User: The target is a (2Fe-2S)-binding protein from Alphaproteobacteria.

Target sequence: MSHDRNRRLFLKACARTALASAALGASGALRPALADVLEDAPRARLVDSQGNPIRASELAPHQSLIFNYPYVATPAMLVRLQFETIENLLTTDMDGHEYTWPGGVGPKRDIVAYAAICAHALSYVGHETAFLHYSKGPTAYSDHERVIICCAHGSVYDPAAAARVVHGPAPAPLAAVTLEHDPATDEIWATGVVGTEIYARFYAAYKRELRKEYGRKAYRKMVSGDVIALPPEQYSEDVLDC

Starting minibinder: MTLKEKLEERIETYERFIKYYKEDLKAGKATYPIKSDIPFTKPQRKLGEKQLKSLIENRKELKEIVKELE

Every structure and change in binding here comes from prediction, not measurement. What does Q51L do, in the binder's second helix?

Reply: It is predicted to be strongly deleterious. Binder Gln51 hydrogen-bonds to the backbone of target Asn88 and Leu90 and rests against Leu89 and Leu90. With leucine, no reliable binding mode emerges, probably because its side chain cannot make those bonds. The starting sequence remains the working design.

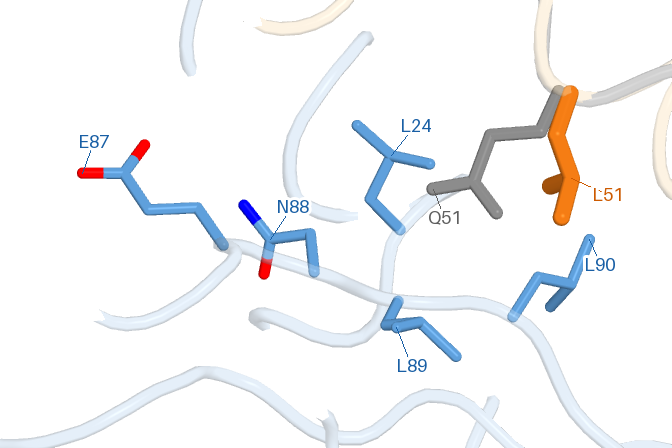
Q51L near target Asn88, Leu89 and Leu90, with the old side chain gray, the new one orange and target residues blue. Throughout, dashed lines are the polar contacts of just the one model drawn; the text follows the consensus of the predictions, so the two can differ.

User: What about R10M, A30L, I38S and Q51P together?

Reply: This variant is expected to be a much weaker binder, with no dependable placement. It gives up binder Arg10's salt bridge to target Glu87 and alters the residues touching target Arg164 and Val165. Losing Gln51 may be enough, particularly to helix-disrupting proline, but this step cannot separate the swaps.

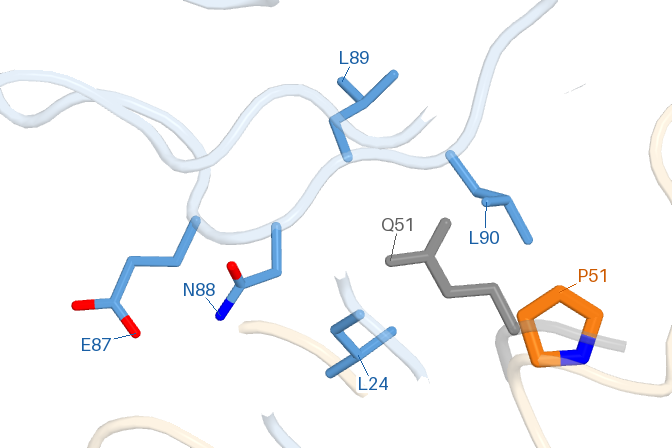
Q51P beside target Asn88, Leu89 and Leu90.

User: How do L7F, K35Y, D37Y and L47M fare?

Reply: They are predicted to be neutral, so the working design stands. Binder Phe7, like leucine, only grazes the target. Tyr35 gains a backbone hydrogen bond to target His144, Tyr37 trades a hydrogen bond with target His167 for packing, and Met47 adds target Thr92. Losses, including binder Asp24's salt bridge to target Arg164, may offset the gains.

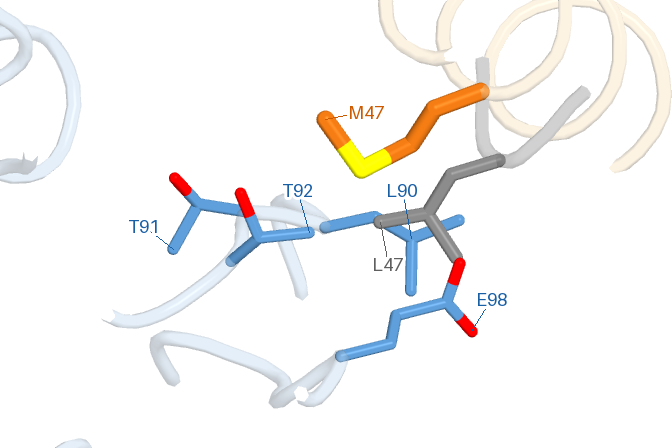
L47M among target Leu90, Thr91, Thr92 and Glu98.

User: And R10Q, R16F, Y32F and S36K?

Reply: The modelled interface deteriorates, and these swaps are dropped. In the binder's first helix, Gln10 reduces the salt bridge with target Glu87 to a hydrogen bond, and Phe16 forfeits the one with target Glu84. The binder shifts, and its loop positions 32 and 36 lose hydrogen bonds to target Arg164 and Val166. Weaker polar pairing is a plausible cause.

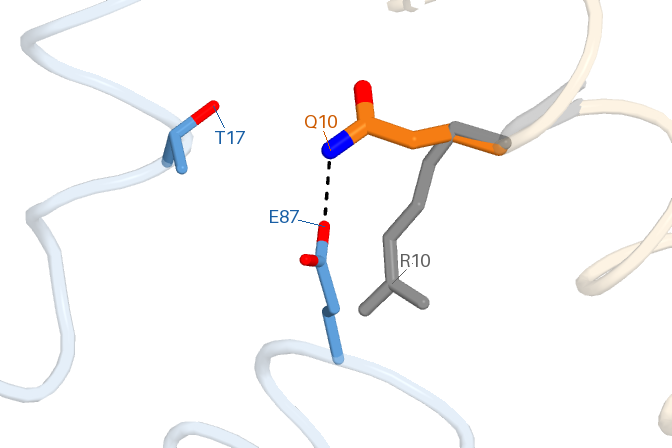
R10Q with target Thr17 and Glu87.

User: What happens with F17Y, D24N, Q51R and L69Q?

Reply: The design is predicted to bind far more weakly, and its position becomes uncertain. Binder Asp24 loses the charge that pairs with target Arg164, while the residues facing target Ile86 and Leu9 become more polar. Gln51 is again replaced, making it one suspect among several.

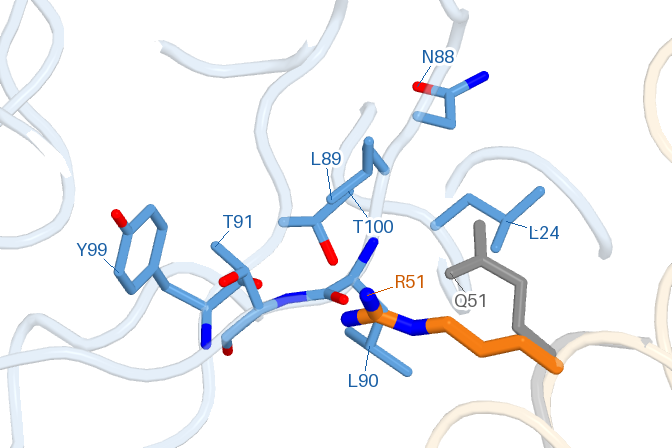
Q51R near target Asn88, Leu89, Leu90 and Thr91.

User: What follows from F17H, P33K, I65M and E68M?

Reply: A much weaker binder is expected, without a convincing bound arrangement. In the working design, Phe17 touches target Ile86, Pro33 touches target Phe83 and Ala160, and Ile65 and Glu68 lie along a target helix, where Glu68 pairs with Lys12. Disturbed nonpolar packing and the missing charge could both contribute.

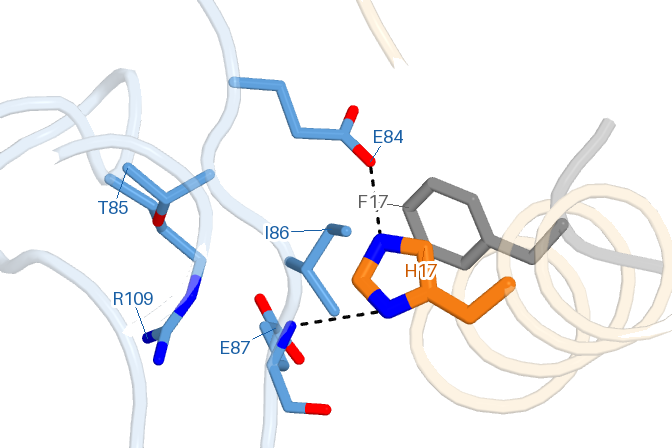
F17H near target Thr85, Ile86 and Glu87.

User: What does P33D do alone?

Reply: This swap is predicted to be highly deleterious. Pro33, in the loop between the binder's helices, sits against target Phe83 and Ala160, and with aspartate no trustworthy complex appears. A charge probably suits that nonpolar patch poorly, and the loop may also need proline's rigidity.

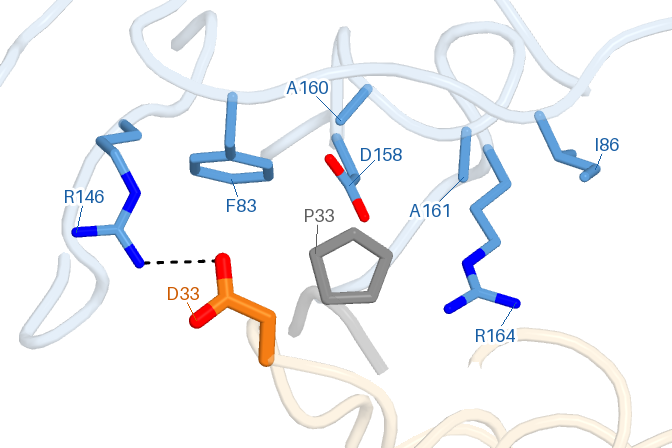
P33D with target Phe83, Asp158 and Ala160.

User: How about F17V, A30M, E61Y and I65R?

Reply: The modelled interface deteriorates sharply, leaving no clear docking position. Valine offers target Ile86 less surface than binder Phe17 does. The second helix also loses Glu61's salt bridge to target Arg16 and gains an arginine near target Lys12 and Arg16, which may repel it.

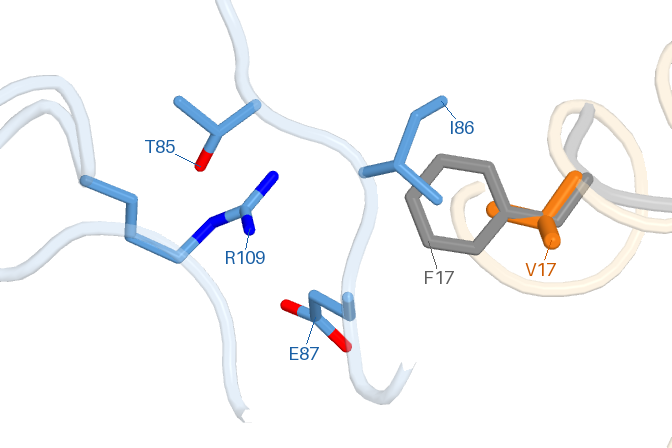
F17V beside target Thr85, Ile86 and Glu87.

User: And R10Q, L47Y, K50M and E61M?

Reply: This combination is predicted to bind much more weakly. It removes the binder's salt bridges to target Glu87, Glu98 and Arg16, and enlarges the residue lying on target Leu90 and Thr91. The new contacts cannot be trusted, but lost charge pairing is a reasonable explanation.

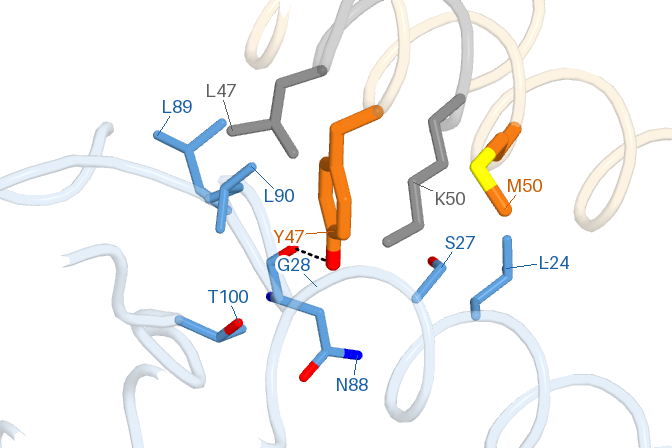
L47Y and K50M with target Asn88, Leu89 and Leu90.

User: What do F17V, P33G, I34L and I65Q give?

Reply: They are expected to give a far weaker binder, with no settled placement. All four alter nonpolar contacts, including binder Ile34's fit against target His144, Asp158 and Val166. Glycine may also loosen the loop, though no single swap can be blamed.

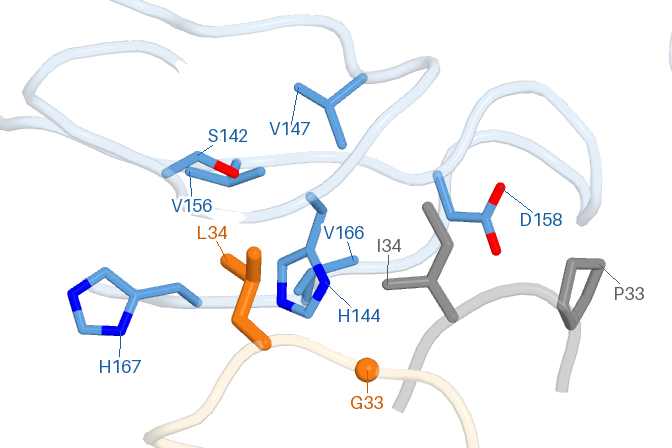
I34L and P33G near target His144, Asp158 and Val166.

User: What about F17Y, L47F, I65H and L69N?

Reply: The set is predicted to be severely deleterious, and the bound geometry is unresolved. Binder Ile65 and Leu69 normally cover target Ala13 and Leu9, which probably suit polar replacements poorly. Extra bulk facing target Ile86 and Leu90 could also interfere.

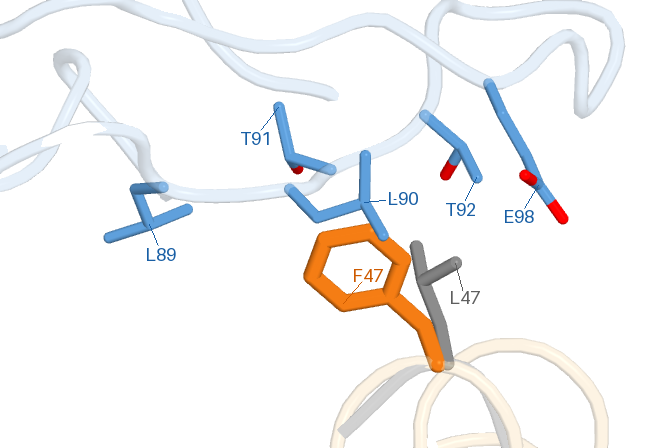
L47F beside target Leu90, Thr91 and Glu98.

User: What does F17A do by itself?

Reply: It is predicted to bind far more weakly, so the working design is still the original. Binder Phe17 leans on target Ile86, whereas alanine makes no lasting contact. The second helix also loses contacts with target Leu89, Thr91 and Glu98, suggesting that the ring helps seat both helices.

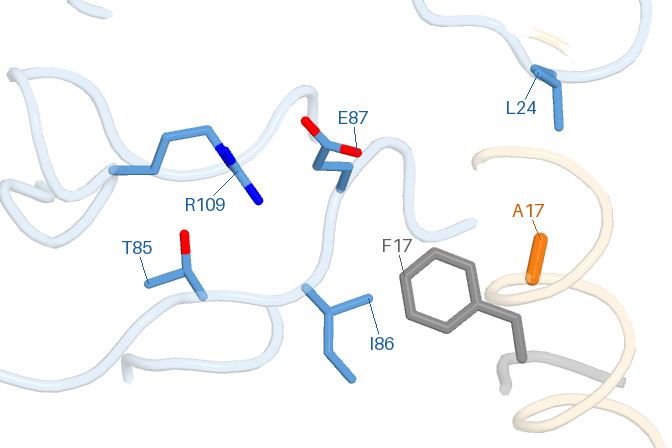
F17A near target Thr85, Ile86 and Glu87.

User: And I38F, in the binder's loop?

Reply: This swap is predicted to be beneficial and enters the working design. Binder Ile38 touches target Val165, while Phe38 lies against Val166 and His167, where its broad ring probably fits better. Elsewhere, binder Pro33 reaches target Ala161 and binder Glu64 pairs with target Arg16, although the salt bridge to target Arg164 disappears.

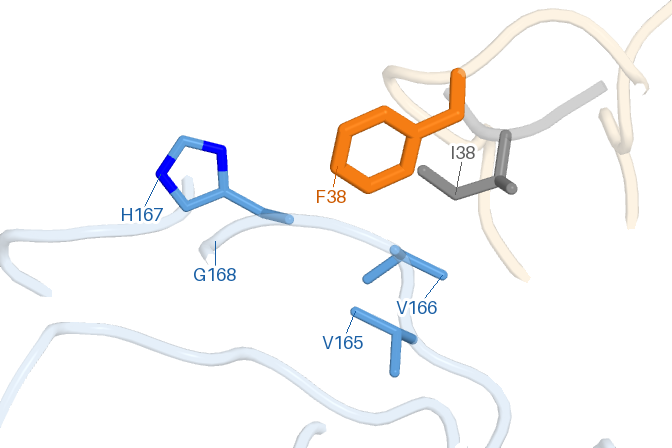
I38F with target Val165, Val166, His167 and Gly168.

User: On that background, what do E9K, Y14H, D37K and G48Y do?

Reply: The modelled interface improves greatly, and all four are carried forward. Where binder Gly48 has no stable contact, Tyr48 packs against target Arg164 and hydrogen-bonds to the Val165 backbone. Binder His14 keeps tyrosine's packing on target Ile86 and Glu87 without its hydrogen bond. Lys9 only brushes target Glu84, and Lys37 gives up aspartate's bonds to target Val166 and His167.

The binder also shifts, losing packing on target Phe83 and the Glu84 salt bridge, while its Phe17 reaches target Ala161. Tyr48 is an appealing explanation, but it is not tested alone.

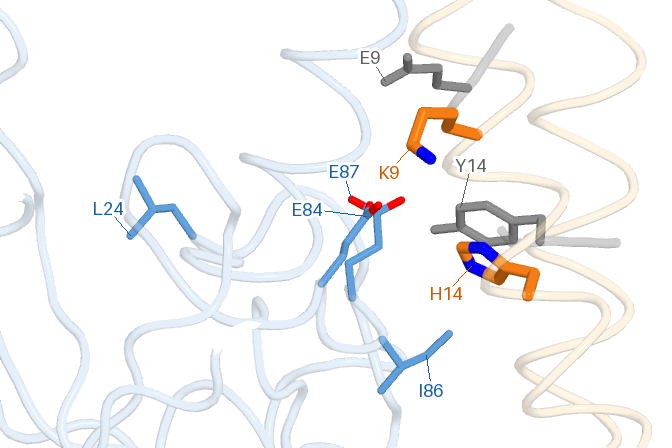
Y14H and E9K near target Glu84, Ile86 and Glu87.

User: What does L69M do, near the binder's C-terminus?

Reply: It is predicted to be neutral, so Leu69 stays. Leucine contacts target Leu9, and flexible methionine also reaches Asn6 and Phe10. Binder Gln51 meanwhile loses its hydrogen bond to target Leu90, perhaps cancelling the added packing.

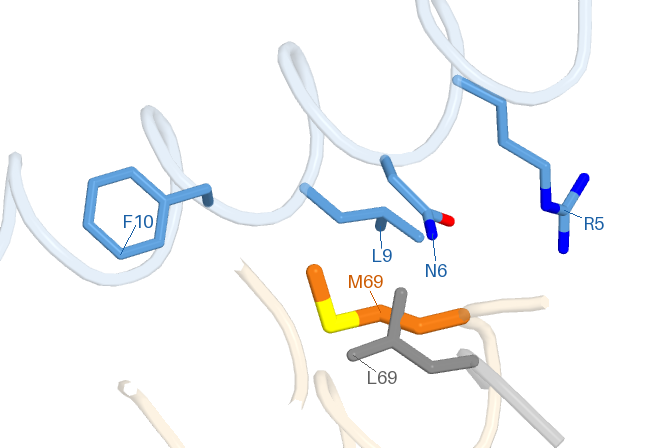
L69M among target Arg5, Asn6, Leu9 and Phe10.

User: How do T13Q, Y48M, K50M and L69M fare?

Reply: A much weaker binder is expected, and the working design is unchanged. Binder Gln13 exchanges packing on target Ile86 for contacts with Glu84 and Thr85. Met48 loses tyrosine's hydrogen bond and scarcely reaches target Arg164, while Met50 gains packing but cannot form lysine's salt bridge with target Glu98. Since L69M alone is predicted to be neutral, the other three are the likelier causes.

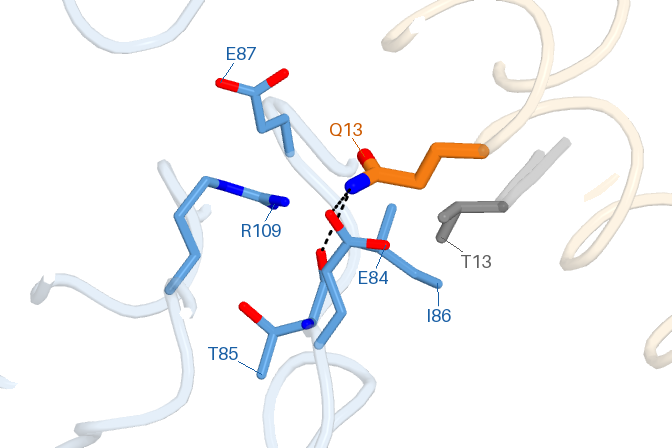
T13Q beside target Glu84, Thr85 and Ile86.

User: Which design comes out best, and what does this target want?

Reply: The best carries E9K, Y14H, D37K, I38F and G48Y, and is predicted to bind much more tightly than the start, with a confidently modelled interface.

Its sequence: MTLKEKLEKRIETHERFIKYYKEDLKAGKATYPIKSKFPFTKPQRKLYEKQLKSLIENRKELKEIVKELE

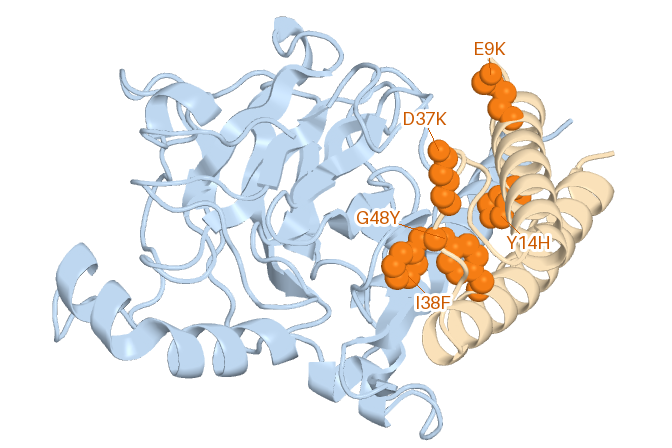
The whole final complex, with the target pale blue, the binder pale orange and side chains that differ from the start as orange spheres.

Single swaps give the clearest guidance. The predictions favor a large nonpolar ring at binder position 17 against target Ile86, proline at loop position 33, phenylalanine at 38 against target His167, and glutamine at 51 to hydrogen-bond with the target backbone around Leu90.

Grouped swaps lend more tentative support to binder Tyr48 beside target Arg164 and Val165, and to nonpolar side chains at 34, 47, 65 and 69. They also favor pairing binder Arg10, Lys50, Glu61 and Glu68 with target Glu87, Glu98, Arg16 and Lys12, respectively.

The predictions argue against shrinking binder Phe17, putting a charge at 33, replacing Gln51 or removing several salt bridges at once. Added packing does not reliably make up for lost polar contacts.